Substitutions in a nanobody against an Acinetobacter RNase A-like protein

The target was an RNase A-like domain-containing protein from Acinetobacter, or possibly one domain of it: GLTKIVPPTSGWLQHHEGGVNNGHTIDKHVGKTDTELKDRLDNSITPRRPRGLSGSSSYTNQQTAENAISGAYKQVNPLTGNTNRVDVKNWSKTANAGDKMVIGYRGNGVDVTGRGLSRGQTTASDKYDAKVVLKSTGNGKYTILTSHPE

The starting nanobody, numbered sequentially along its chain, was: QVQLQESGGGLVQAGGSLRVSCAASGRSIDDYDVAWFRQAPGKEREFLAAMDSEGIKNYGDSVRGRFTISRDYAKNSVDLQLDGLRPEDTAVYYCAAFRFPYSRRRPDWDFYWGQGTQVTVSS

This is the structural model for those sequences.
Amino acid sequence: GLTKIVPPTSGWLQHHEGGVNNGHTIDKHVGKTDTELKDRLDNSITPRRPRGLSGSSSYTNQQTAENAISGAYKQVNPLTGNTNRVDVKNWSKTANAGDKMVIGYRGNGVDVTGRGLSRGQTTASDKYDAKVVLKSTGNGKYTILTSHPE
Amino acid sequence: QVQLQESGGGLVQAGGSLRVSCAASGRSIDDYDVAWFRQAPGKEREFLAAMDSEGIKNYGDSVRGRFTISRDYAKNSVDLQLDGLRPEDTAVYYCAAFRFPYSRRRPDWDFYWGQGTQVTVSS
């Protein structure tokens, strides 16, 4: 059906979407309405996943997602004192295919990255930060598995 | 107002193993991201491992492959299994609870720290 039309404006994030690595930032976390966020959260409770997802969130649009992900690489990881870019590079050198890594994007507190709904809430709220999950494909390579506002 | 207490440190021979534990009280450890650090005398604090609230694990370069972080829901704790220990691993091991993503305005945002547990690895 014609439930959603994704604009043809694509940037670099499209290269990480789908395929054998199952990237799903755009599919699950870009341009979603509050109703779609709620439906995803409600539908996440299954026999195999009895607790479901703890939250459901979506970037306003693909440009916002790309800006947040790019921004995350440039920011300092306070656990290590390195930029996230350095930490990802070091991790990727020895990561096995399927290994995951998380980096964060902290926004400016004014510009919205998107909207999110936590389990137990009835109304979505604006988000200003983001999480980026990377997945190693081995041999020093990786993709963006998923990313969402926080 | 989570309070953390580390345990499981001690003296071990080189090549041996220990399990250190970060037990929480006051709040569920599941509400937090957790990281382990260590600090030897005269050295800067070193990041060892972190686990986010969804279970994704990150490891410091010096310990990847030797240390394993895990949650123990029954004990309300996050544990670090230390394998292949070397004298260079001798340090006080600290856990911290925090919220991810990290602060853009305060890179040293509020962590809830434990008091540490000593690990000593003899030759």

All structures were models, and every effect on binding was predicted by scoring them rather than measured.

The first candidate combined N58M in CDR2 with F98M in CDR3, and its predicted affinity was far lower than that of the starting design, which remained the parent. The binder's N58 had hydrogen-bonded to the backbone of target V102, in a strand. Methionine lay against target M101 and V102 but lost that bond. Binder M98 also gave up the phenylalanine's contact with target L79, so either loss could have mattered.

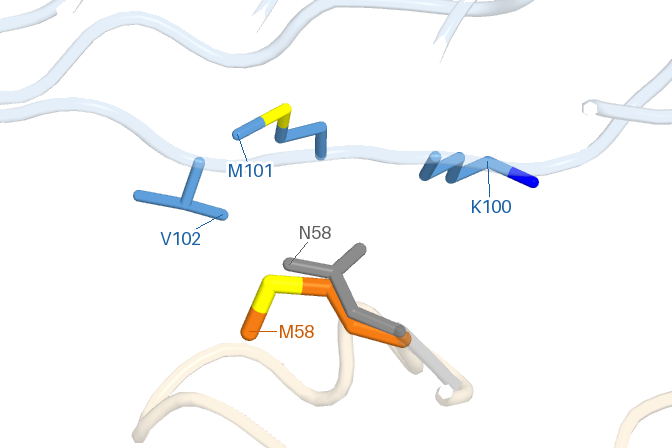
N58M beside target K100, M101 and V102, with the old binder laid onto the new pose, the old side chain gray, the new one orange and target residues blue. Dashes in these pictures mark polar contacts in a single prediction; the discussion ignores those that don't recur across predictions.

Pairing N58D with P101I in CDR3 gave a candidate far inferior by the score. It could not be docked with confidence, leaving no new contacts to read. Aspartate lacks asparagine's hydrogen-bond donor, a possible problem beside the target's backbone, but the candidate also replaced a proline that had touched target D129 and E150.

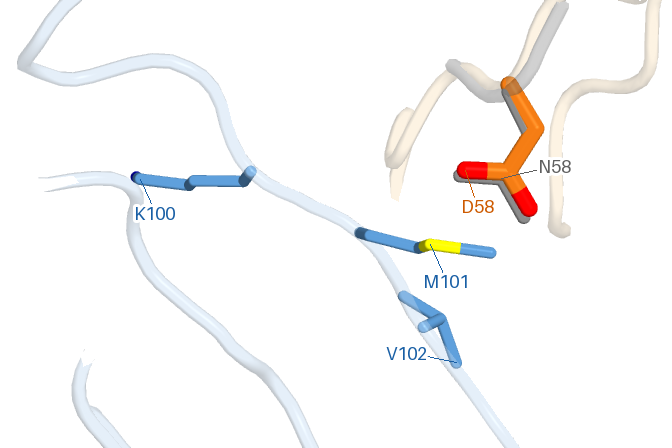
N58D near target K100, M101 and V102, with the variant laid onto the parent's pose.

Y102A, in CDR3, left predicted affinity about the same and was not kept. The tyrosine had rested on target loop residues P78 and L79, whereas alanine only grazed target D129. Binder F111 picked up P78, perhaps compensating, although binder R104 lost its salt bridge to target D129. The ring seemed dispensable here.

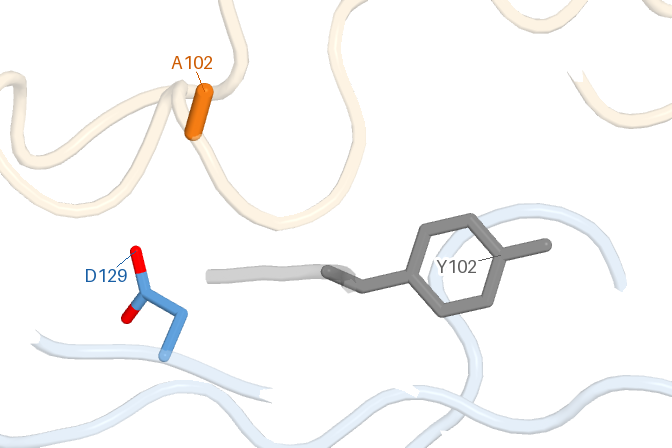
Y102A near target D129, with the old binder laid onto the new pose.

With F111L in CDR3, predicted affinity fell sharply. Leucine still touched target L79, but the binder's framework residue F47 lost target L79 and T80. New salt bridges to target K131 and D99 did not make up the difference. The larger aromatic side chain may have helped seat the target's loop against the binder.

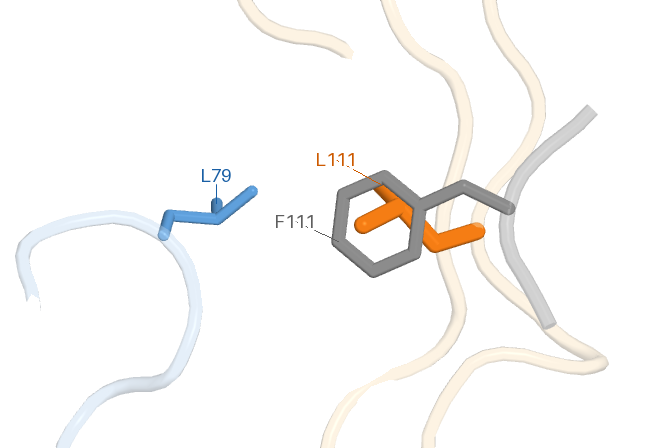
F111L beside target L79.

The next candidate, P101W, was superior by the score and became the parent. In place of proline's contacts with the acidic target residues D129 and E150, tryptophan reached target P78, L79 and V102. Its broad ring plausibly suited this nonpolar surface spanning loop and strand. The neighboring binder Y102 also gained a hydrogen bond to target N84.

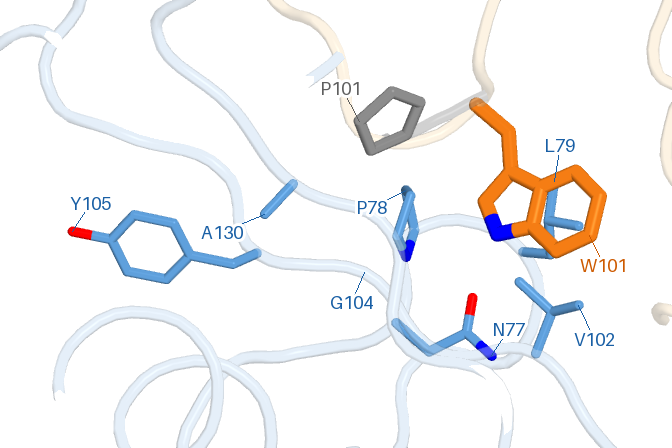
P101W among target residues including P78, L79 and V102.

A35S in CDR1 together with A50G in CDR2 gave much lower predicted affinity. Both alanines had sat at the fringe of target L79, and the candidate had no reliable pose. Adding a hydroxyl and removing a methyl might each have spoiled a snug nonpolar site, but their effects could not be separated.

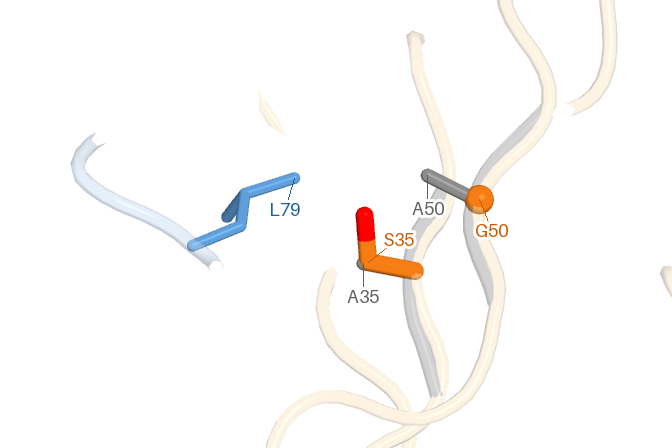
A35S and A50G near target L79, with the variant laid onto the parent's pose.

S103G in CDR3 was about level with the parent by the score and was not adopted. Serine had only brushed target D129. Glycine made a backbone hydrogen bond to target R106, and binder R104 no longer sat close to that like charge. Both changes looked favorable, yet neither brought a clear gain.

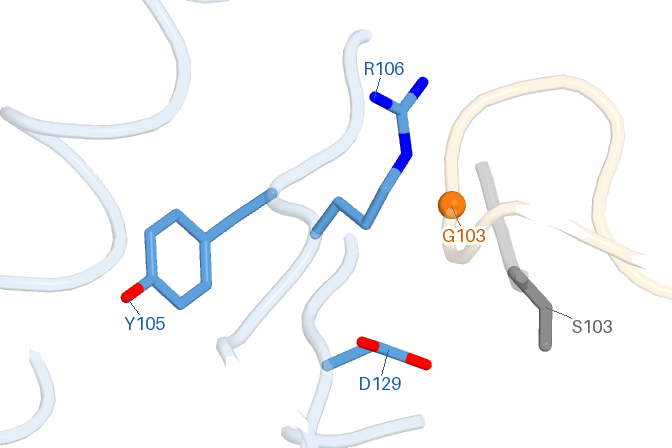
S103G near target Y105, R106 and D129.

Predicted affinity was far lower for N58T. The shorter, branched threonine scarcely reached target M101 and V102, and the hydrogen bond to the V102 backbone disappeared. Binder W101 also lost target V102. This single substitution showed that position 58 was sensitive, and together with the methionine and aspartate candidates it suggested a need for both the reach and the amide of asparagine.

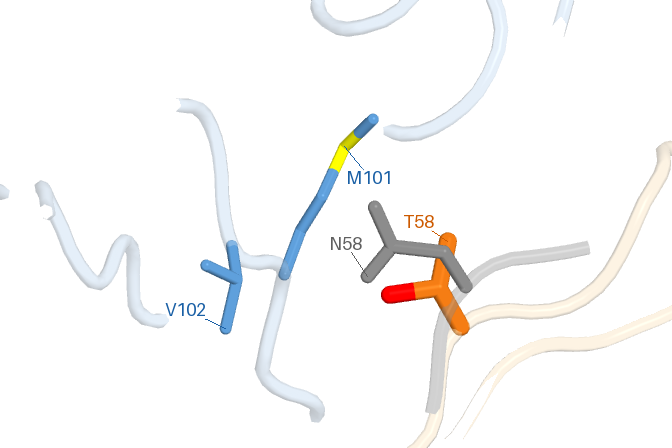
N58T beside target M101 and V102.

The candidate carrying E54D in CDR2 and W101I was inferior by the score. Binder E54 had been on the margin of target R49 and S54, and the aspartate formed a salt bridge with target K131 in a shifted pose. Isoleucine, however, held none of the tryptophan's contacts with target P78, L79 and V102. That loss was a plausible cause, though it was not isolated.

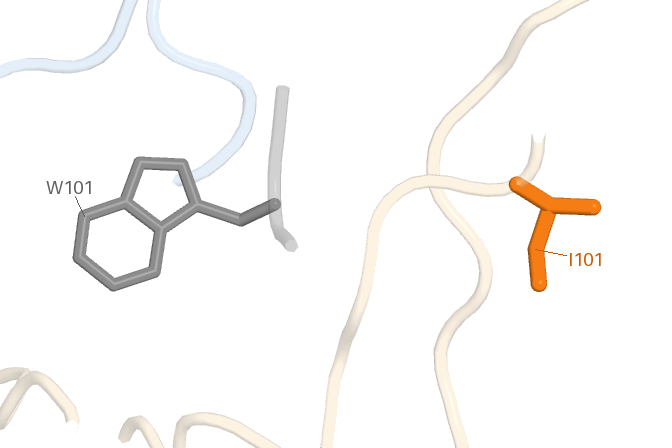
W101I with the old binder laid onto the new pose and no target residue close enough to draw.

A35Y made predicted affinity much lower, and no dependable pose emerged. The binder's alanine had just reached target L79, so a tyrosine ring may have crowded the space that this leucine occupied. A sparse contact did not necessarily mean room for a larger residue.

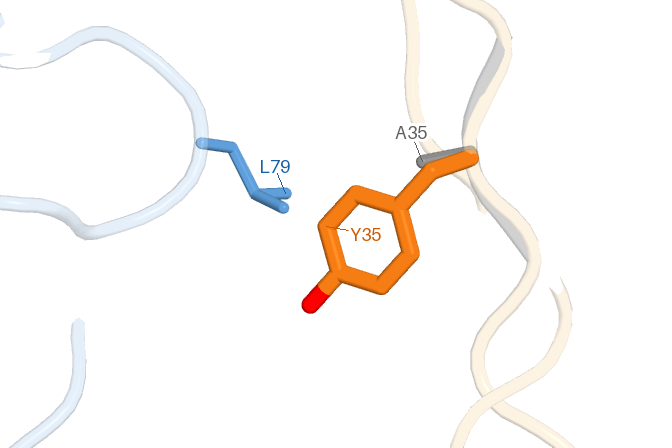
A35Y near target L79, with the variant laid onto the parent's pose.

Combining I56V in CDR2 with F100R in CDR3 produced a candidate inferior to the parent by the score. Valine kept target K100, M101 and V102 but fell short of V133. Binder F100 had lain against target D129, A130, K131 and E150, while arginine only skimmed target V102 and E150, forming no salt bridge despite the nearby acids. Both substitutions thinned the packing, and either could have been responsible.

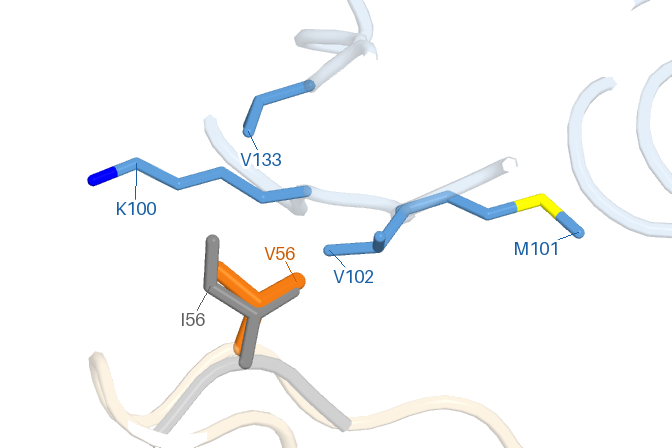
I56V beside target K100, M101, V102 and V133.

For D52N in CDR2 with Y102F, predicted affinity was far lower. Neutralizing binder D52 removed its salt bridge to target K131. Phenylalanine kept target P78 and G104 but lost target N77, I103 and the hydrogen bond to N84. Since alanine had been tolerated at binder position 102, the salt bridge was the likelier cause, although that comparison came from an earlier parent.

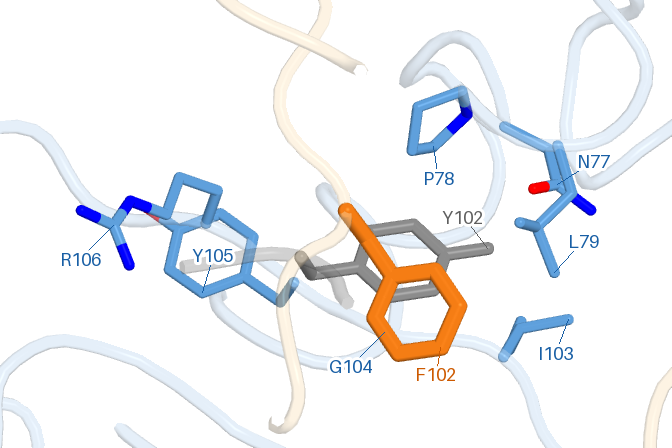
Y102F among target residues including N77, P78, I103 and G104.

Y102G with R104L, both in CDR3, gave higher predicted affinity, and this candidate became the parent. The pose shifted. Binder position 102 gave up the tyrosine's contacts, and the backbones of binder G102 and W101 both hydrogen-bonded to target E150. Binder R104 had bonded to the backbone of target G107 but sat near the positive target R106, whereas leucine settled on target P78 and L79. Glycine's flexibility may have let the loop rearrange while leucine covered the patch that tyrosine vacated, but neither substitution was tested alone.

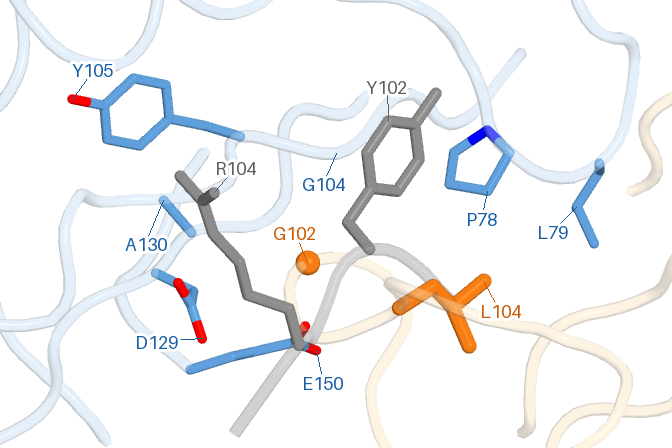
Y102G and R104L among target residues including P78, L79, D129 and E150.

D52Q with F111R was far inferior by the score and yielded no trustworthy pose. Glutamine removed the charge that had paired with target K131, and arginine put a charge where binder F111 had met the nonpolar target L79. Both fitted earlier losses involving these positions, without showing which mattered more.

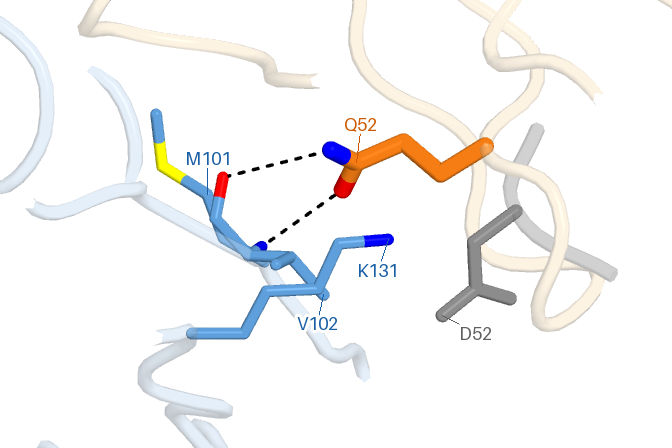
D52Q near target M101, V102 and K131.

Predicted affinity was lower when W101I was combined with S103G. Tryptophan had touched target L79, V102, I103 and K131, but isoleucine retained only L79, and the backbone bonds from binder positions 101 and 102 to target E150 were lost. Binder S103 had by now acquired a hydrogen bond to target D129, which glycine lost. Its earlier neutral result therefore could not be assumed to hold in this parent.

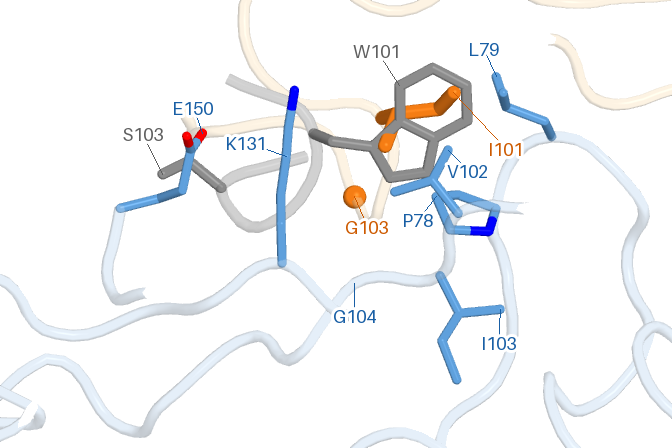
W101I and S103G among target residues including L79, V102, K131 and E150.

R105W, in CDR3, was inferior by the score. Although binder R105 sat near the like charge of target R106, it also formed a salt bridge with target D129. Tryptophan traded that bridge for packing on target V76 and P78, while binder P107 lost P78. The ion pair was apparently worth more than the added nonpolar contact.

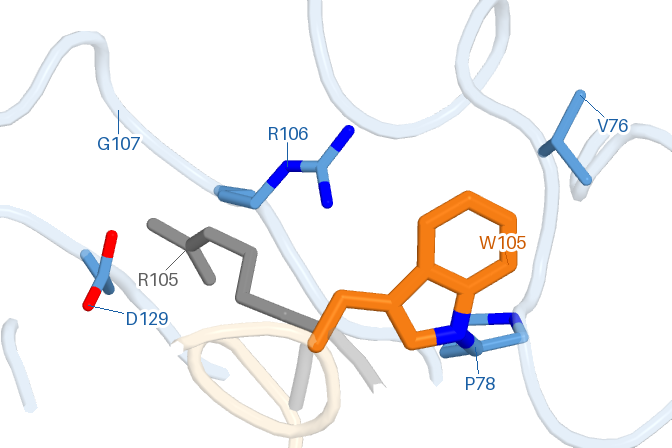
R105W among target V76, P78, R106, G107 and D129.

The best design carried P101W, Y102G and R104L. It had a confidently modelled interface and was far superior to the starting design by the score. Its sequence was: QVQLQESGGGLVQAGGSLRVSCAASGRSIDDYDVAWFRQAPGKEREFLAAMDSEGIKNYGDSVRGRFTISRDYAKNSVDLQLDGLRPEDTAVYYCAAFRFWGSLRRPDWDFYWGQGTQVTVSS

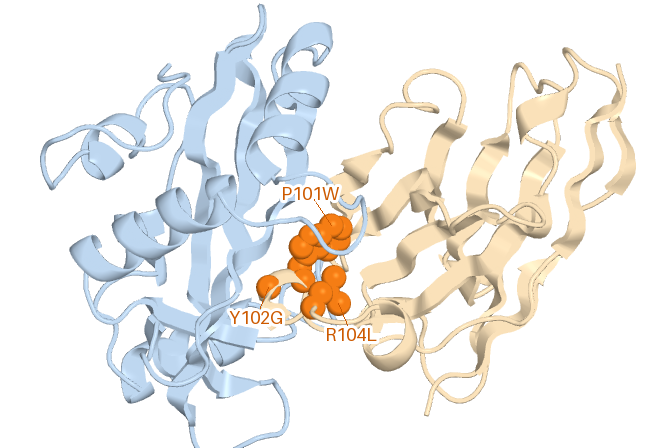
The final complex, with the target pale blue, the binder pale orange and side chains that differ from the start as orange spheres.

The predictions favored nonpolar cover for the target's P78–T80 loop, supplied by binder F47, W101, L104, P107 and F111. The clearest evidence was for a large aromatic residue at binder positions 101 and 111, with a small alanine retained at 35. Along the target's strands, they favored asparagine at binder position 58 for the V102 backbone. Less directly, they supported isoleucine at 56 for the surface around target V102 and V133, and phenylalanine at 100 beside target E150.

Around that packing, the favored design paired binder D52 with target K131 and binder R105 with target D129, while binder S103 hydrogen-bonded to D129 and the backbone at binder W101 and G102 engaged target E150. The predictions argued against shrinking the aromatic residues at binder positions 101 and 111, adding bulk at 35, replacing the amide at 58, or giving up those salt bridges for neutral side chains.